Designing a minibinder against Protein yippee-like from Euplotes crassus

A surface built largely from loops is hard to grip with helices. This site on Protein yippee-like from Euplotes crassus mixes loops with a few strand residues, and aromatic and aliphatic side chains with polar and charged ones. A binder must cover the nonpolar groups while leaving the polar ones with water or a suitable partner.

The target sequence is: MKIIEYIEADNKYKCLSCKAHLSAVDSVVSKEFKGSTGVAYLIEDVVNTFDGTSEERELMSGVHVVCDIFCVKCYSYVGWRYLKAYREDQKYKEGKFILERALLSKETS

The starting minibinder, 66 residues long, is: QKAIFSKKEIRVLRYRLRTLLKILKNPKSYERFYKKQGFTEAEFEDDLKELIREVRRKLAEAEKQQ

Backbone model:
Amino acid sequence: MKIIEYIEADNKYKCLSCKAHLSAVDSVVSKEFKGSTGVAYLIEDVVNTFDGTSEERELMSGVHVVCDIFCVKCYSYVGWRYLKAYREDQKYKEGKFILERALLSKETS
Amino acid sequence: QKAIFSKKEIRVLRYRLRTLLKILKNPKSYERFYKKQGFTEAEFEDDLKELIREVRRKLAEAEKQQ
Repeated sequence: MKIIEYIEADNKYKCLSCKAHLSAVDSVVSKEFKGSTGVAYLIEDVVNTFDGTSEERELMSGVHVVCDIFCVKCYSYVGWRYLKAYREDQKYKEGKFILERALLSKETS
Repeated sequence: QKAIFSKKEIRVLRYRLRTLLKILKNPKSYERFYKKQGFTEAEFEDDLKELIREVRRKLAEAEKQQ
């Protein structure tokens, strides 16, 4: 019943809990981010997630407006999406996603 | 046969449980999502409750291994 997308790429990140595809490895913009569970990745495109409520959040690079994102299949929290960056040098993040590495499984085929 | 859970896996399960309970507190705020998936609000709530039961079962099993 749930609408689930599949990534054709050989190398991908999947939801740790349910293995739904979340991102191609090639979509990773930077691995130099941190989340509540440790290392986090800035990612251009993510599939199979839905947005929580927006909120202002203090991050390492200042305050942003973000929403948490959840796996569509199992509803696990997997990261957040940047909605607004107040600092000009941070606006490149707007519209991009964070996935927390500890919440992912990597597939390499 | 019982699953063996690492400390990291237990932490992820606890975080997942907290998340599911938070969503269940106000399912209406996710209306765009569940309507896009073809669910009624009741169906979305039932799915959440089933996932919560599953996560609680796994956490109970992991705690016996402590």

The binder's first helix runs past the target's Leu16, Cys74, Tyr77 and Phe70, its second meets Phe50 and the N-terminus, and its third lies against Tyr75 and Lys2. Each variant is made from the best design so far, called the reference, and compared with it. All structures and binding outcomes here come from computation, and none has been measured.

1. A3L enlarges the binder's Ala3, a loop residue with no steady target contact. The edit is predicted to be neutral, and the starting design remains the reference. Leucine makes no steady contact either, so its extra nonpolar surface presumably has nothing to cover.

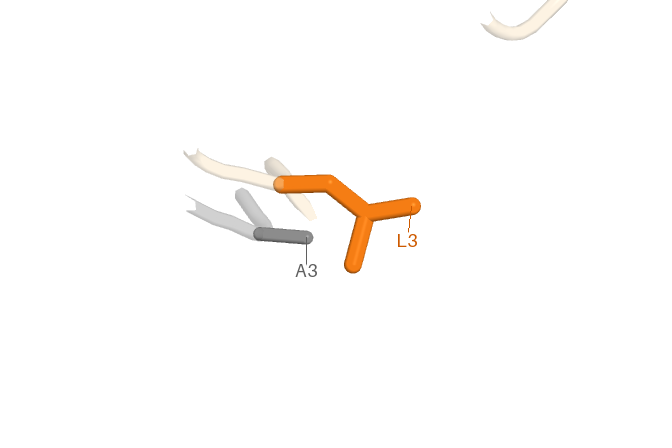
The A3L edit, with no target residue near enough to draw; in close-ups the old side chain is gray, the new one orange and the target blue. Here and below, any dashes link polar atoms that lie close in one sampled model; the discussion ignores those that don't recur across predictions.

2. Q37I replaces Gln37 in the binder's second helix, which rests on the target's Ile3 and hydrogen-bonds to its backbone. Predicted binding is improved, and the variant becomes the reference. Ile37 lies against the target's Lys2, whose methylene groups may suit a nonpolar neighbor. Elsewhere, the binder's Tyr15 gains a hydrogen bond to the target's Ser36, while the binder's Thr19 and Phe39 lose some packing, so the benefit may not be purely local.

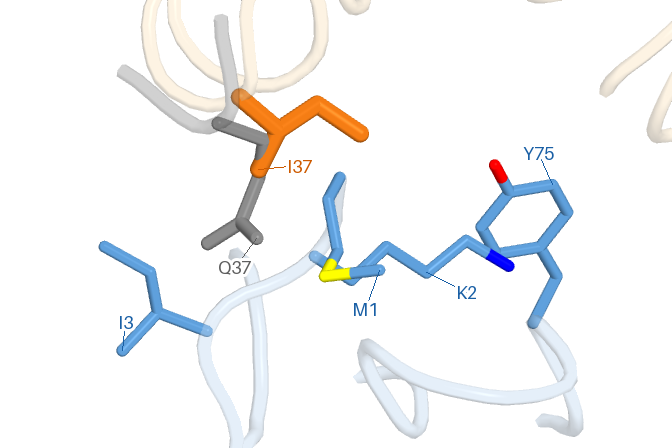
Q37I beside the target's Met1, Lys2, Ile3 and Tyr75.

3. K8L and R16N change the first helix together. The binder's Lys8 has no steady contact in this reference, whereas its Arg16 touches the target's Ser17, Cys74 and Ser76, hydrogen-bonding to Ser76 and the Cys74 backbone. The pair scores below the reference and is dropped. The binder shifts, with Leu8 meeting the target's Thr37 and Asn16 bonding to Ser76 and the Tyr77 backbone. Asparagine may be too short to reach Cys74, but the two edits cannot be judged separately.

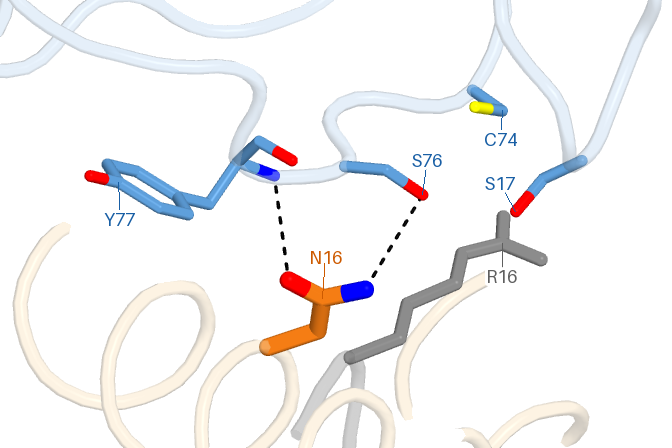
R16N with the target's Ser17, Cys74, Ser76 and Tyr77.

4. S29A removes the hydroxyl from Ser29, a second-helix residue that only grazes the target's Thr53. The variant is expected to be a weaker binder and is set aside. Alanine grazes Thr53 too, and although packing shifts a little elsewhere, the contacts offer no clear explanation.

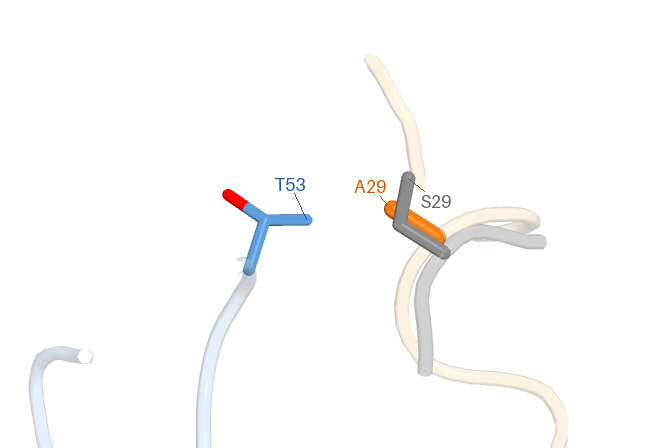
S29A near the target's Thr53.

5. Y15H alters Tyr15 in the first helix, which hydrogen-bonds to the target's Ser36 and lies against Ser36, Thr37 and Tyr77. The edit is predicted to be deleterious, so tyrosine stays. His15 retains only the Tyr77 contact, probably because its smaller ring cannot span the same surface.

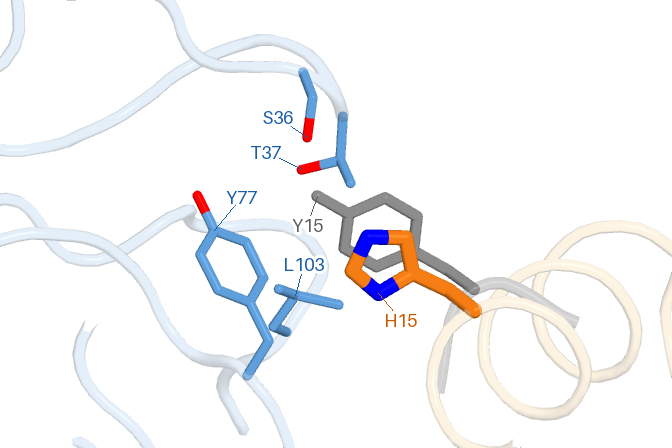
Y15H among the target's Ser36, Thr37, Tyr77 and Leu103.

6. I23A shortens the first helix's Ile23, which sits against the target's Phe70. Predicted binding is greatly reduced, and the edit is discarded. No reliable bound arrangement emerges. A methyl group is likely too small to fill the space beside this aromatic ring.

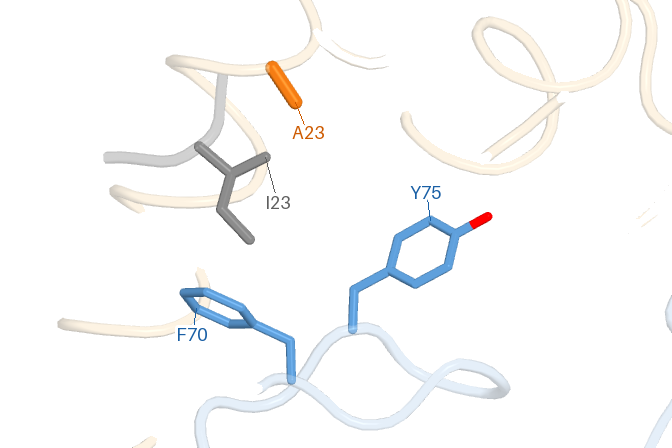
I23A with the target's Phe70 and Tyr75.

7. L51M exchanges Leu51 in the third helix, a neighbor of the target's Cys74 and Tyr75. The variant scores level with the reference, which is retained. Methionine touches the same residues, suggesting that either nonpolar side chain can serve here.

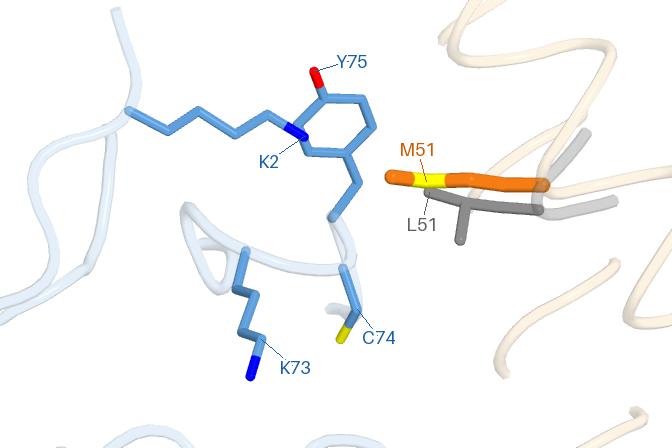
L51M beside the target's Lys2, Lys73, Cys74 and Tyr75.

8. L51S puts a small polar residue in place of the same leucine, next to the target's Cys74 and Tyr75. This is expected to hurt binding and is not kept. Ser51 loses Cys74 and only brushes Tyr75. In this reference, the lost nonpolar cover is a plausible cost.

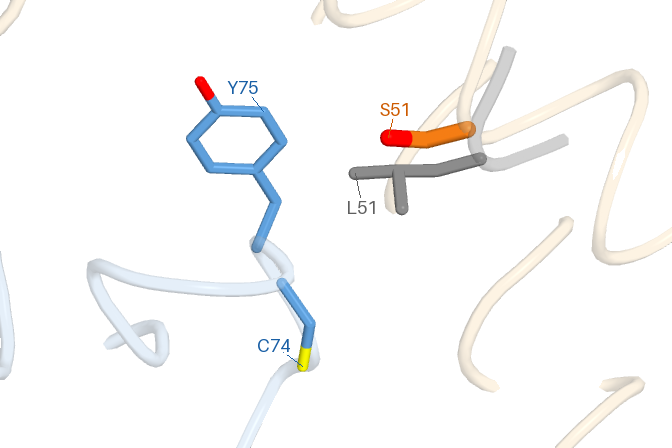
L51S with the target's Cys74 and Tyr75.

9. L48M changes Leu48, another third-helix residue lying against the target's Tyr75. The variant scores far below the reference and is rejected. It cannot be placed on the target with confidence. Although methionine is similar in size and also nonpolar, leucine's branched shape may matter, either against the ring or in holding the binder's helices together.

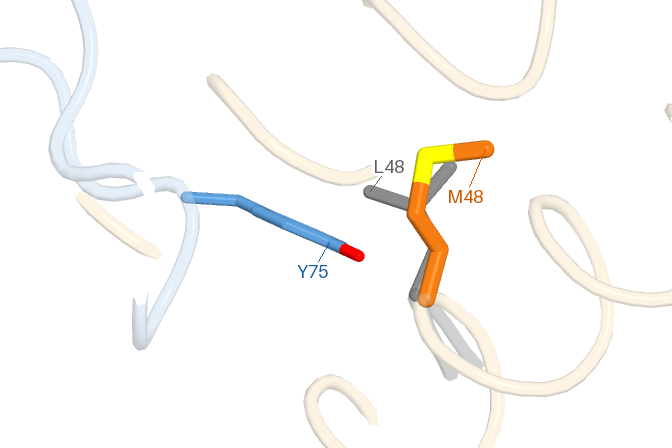
L48M next to the target's Tyr75.

10. Y15R returns to the binder's Tyr15, with its contacts to the target's Ser36, Thr37 and Tyr77. Predicted binding is reduced, and tyrosine again stays. Arg15 reaches the target's Thr37 and Leu103 but misses Ser36 and Tyr77. Like histidine, it seems to reproduce only part of the tyrosine's fit.

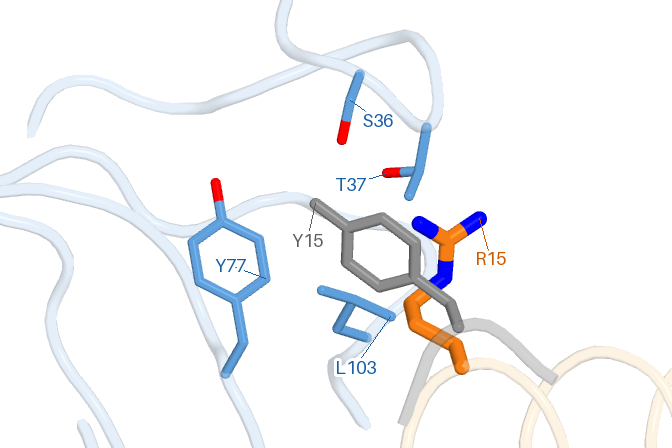
Y15R among the target's Ser36, Thr37, Tyr77 and Leu103.

11. I23M gives the binder a longer, unbranched side chain where Ile23 touches the target's Phe70. The edit is predicted to be beneficial and joins Q37I in the reference. Met23 contacts the target's Phe50, Phe70 and Tyr75, and the binder's Thr19 regains Phe70. A flexible, sulfur-containing chain plausibly fits well among these rings, consistent with the predicted cost of alanine. The binder's Tyr15 lets go of the target's Ser36 and Thr37, so those contacts appear dispensable.

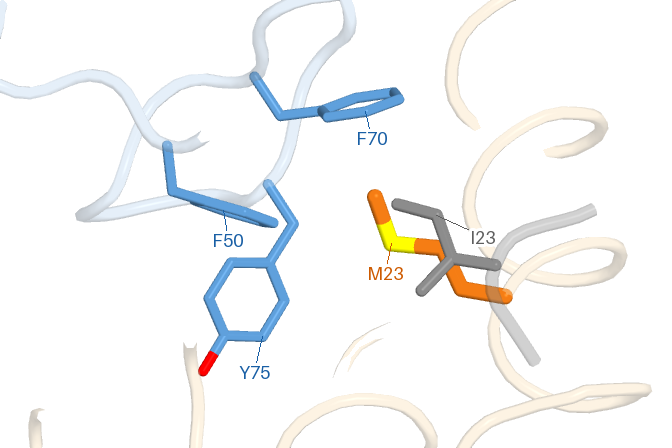
I23M with the target's Phe50, Phe70 and Tyr75.

12. D47G removes the side chain of Asp47 in the third helix, which forms a salt bridge with the target's Lys2 and both touches and hydrogen-bonds to Tyr75. The variant is expected to be a much weaker binder and is discarded. Gly47 makes no steady contact, and a backbone hydrogen bond between the binder's Ile37 and the target's Met1 also disappears. The lost polar pairings are the likely cause, perhaps compounded by glycine's tendency to loosen helices.

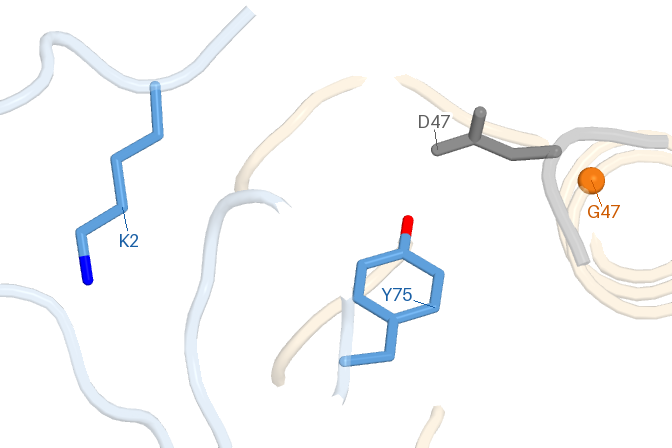
D47G beside the target's Lys2 and Tyr75.

13. R11L replaces Arg11, a first-helix residue without steady target contact. Predicted binding is unchanged, and the reference stands. Leucine finds no steady partner either, which probably explains why removing the charge matters so little.

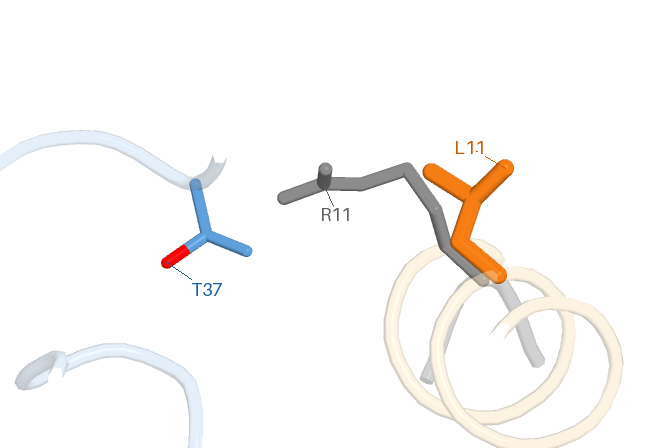
R11L near the target's Thr37.

14. L48K introduces a charge where the binder's Leu48 meets the target's Tyr75. The edit is predicted to be strongly deleterious and is dropped. As with methionine, no dependable complex is obtained. Both replacements are flexible and unbranched, which again points to shape, and burying a charge may add a further penalty.

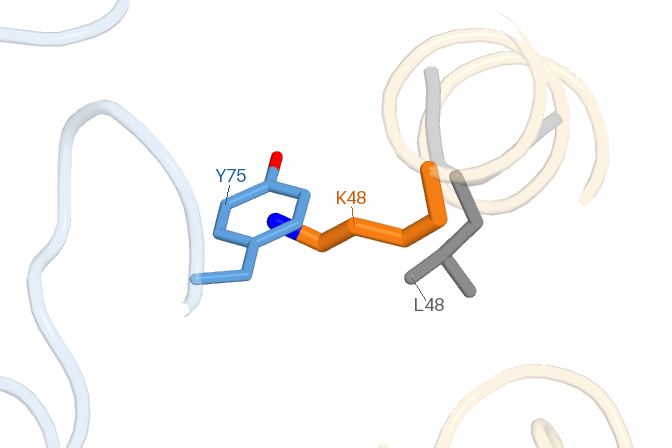
L48K laid onto the reference pose, beside the target's Tyr75.

15. F39W enlarges the ring of Phe39, in the loop between the binder's second and third helices, where it only skims the target's Met1 and Tyr75. The variant scores above the reference and replaces it. Trp39 settles against the target's Lys2. A broad indole ring suits both the methylene chain and the positive charge of lysine, which may account for the gain.

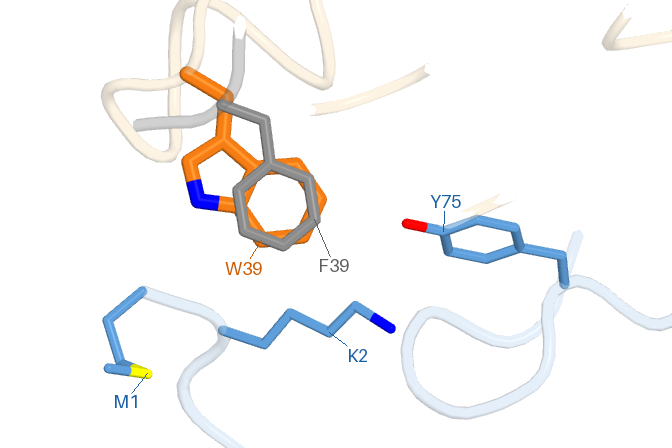
F39W with the target's Met1, Lys2 and Tyr75.

16. F33M removes the ring of Phe33 in the second helix, which lies against the target's Phe50, Val72 and Tyr75. This is expected to hurt binding severely, so phenylalanine is retained. The variant has no convincing placement on the target. Methionine suits position 23 beside some of the same residues, but this position seems to need a flat, rigid group.

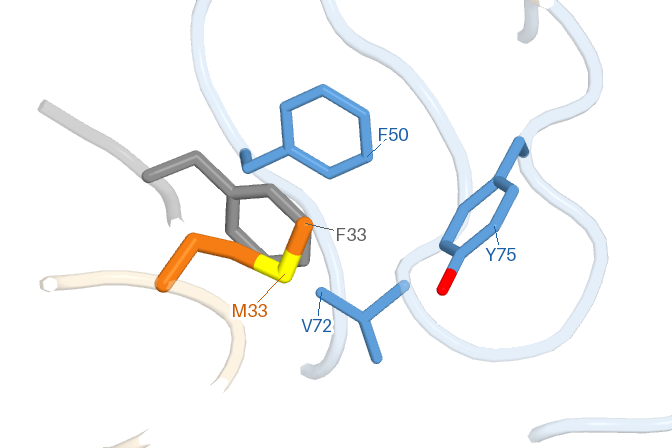
F33M among the target's Phe50, Val72 and Tyr75.

17. V12L and L51S are made together. The binder's Val12, in the first helix, touches the target's Leu16, and its Leu51 now touches only Tyr75. The variant is expected to be a stronger binder, and both edits enter the reference. Leu12 stays on Leu16, Ser51 barely reaches Tyr75, and the binder's Lys8 and Arg16 lose packing on the target's Ala102 and Ser76, respectively. These contacts do not explain the gain. L51S alone scored below an earlier reference, but the background has changed and V12L is never tried alone, so neither edit can take the credit.

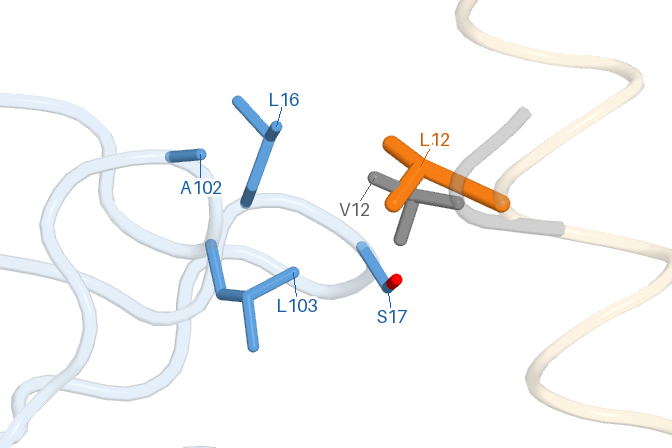
V12L with the target's Leu16, Ser17, Ala102 and Leu103.

18. D47W places a large aromatic group where the binder's Asp47 pairs with the target's Lys2 and Tyr75. Predicted binding is sharply reduced, and aspartate stays. No trustworthy bound structure results. Tryptophan cannot form the salt bridge and may crowd a space suited to a short side chain.

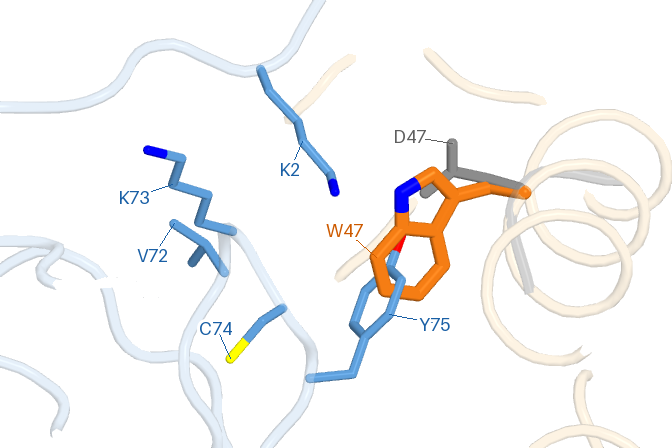
D47W laid onto the reference pose, near the target's Lys2, Val72, Lys73, Cys74 and Tyr75.

19. K8S and D47N are combined. The binder's Lys8 only grazes the target's Leu16, while its Asp47 still engages Lys2 and Tyr75. The pair is predicted to be deleterious and is not adopted. Ser8 makes no steady contact, and Asn47 keeps the hydrogen bond and packing with Tyr75 but loses the salt bridge. A need for negative charge would fit every variant at position 47, although a contribution from K8S cannot be excluded.

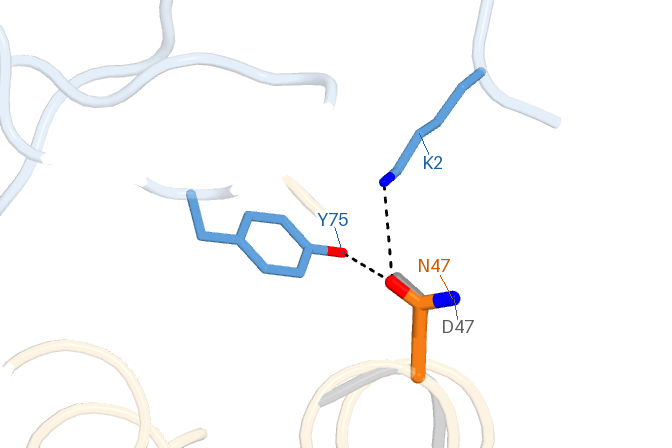
D47N beside the target's Lys2 and Tyr75.

The best design is variant 17, which carries V12L, I23M, Q37I, F39W and L51S. It scores far above the starting design, and its interface is predicted with confidence.

Its sequence is: QKAIFSKKEIRLLRYRLRTLLKMLKNPKSYERFYKKIGWTEAEFEDDLKESIREVRRKLAEAEKQQ

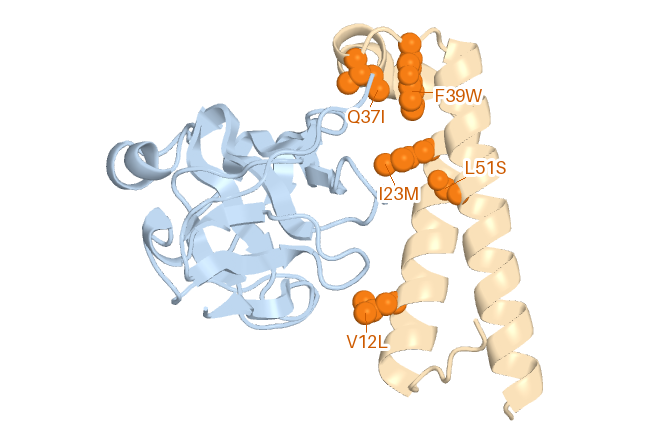
The final complex, with the target pale blue, the binder pale orange and the side chains that differ from the start as orange spheres.

The predictions favor a binder that closely covers the target's Phe50, Phe70 and Tyr75. This calls for a long, flexible nonpolar side chain at binder position 23, an aromatic ring at 33 and leucine at 48, with the binder's Thr19, Leu20, Tyr30 and Phe44 completing the cover. Around the target's N-terminus, they favor isoleucine at 37, tryptophan at 39 and a short, negatively charged residue at 47 that pairs with both Lys2 and Tyr75.

Along the first helix, the favored design keeps tyrosine at 15 against the target's Tyr77, arginine at 16 bonded to the Cys74 backbone and leucine at 12 on Leu16, although the last two are not assessed in isolation. Leucine at the noncontacting positions 3 and 11 brings no predicted benefit, and the choice at 51 appears to depend on the rest of the design. The predictions argue against alanine at 29 and histidine or arginine at 15, and most strongly against shrinking position 23, removing the ring at 33, putting an unbranched chain at 48, or replacing the aspartate at 47 with a very small or very bulky residue.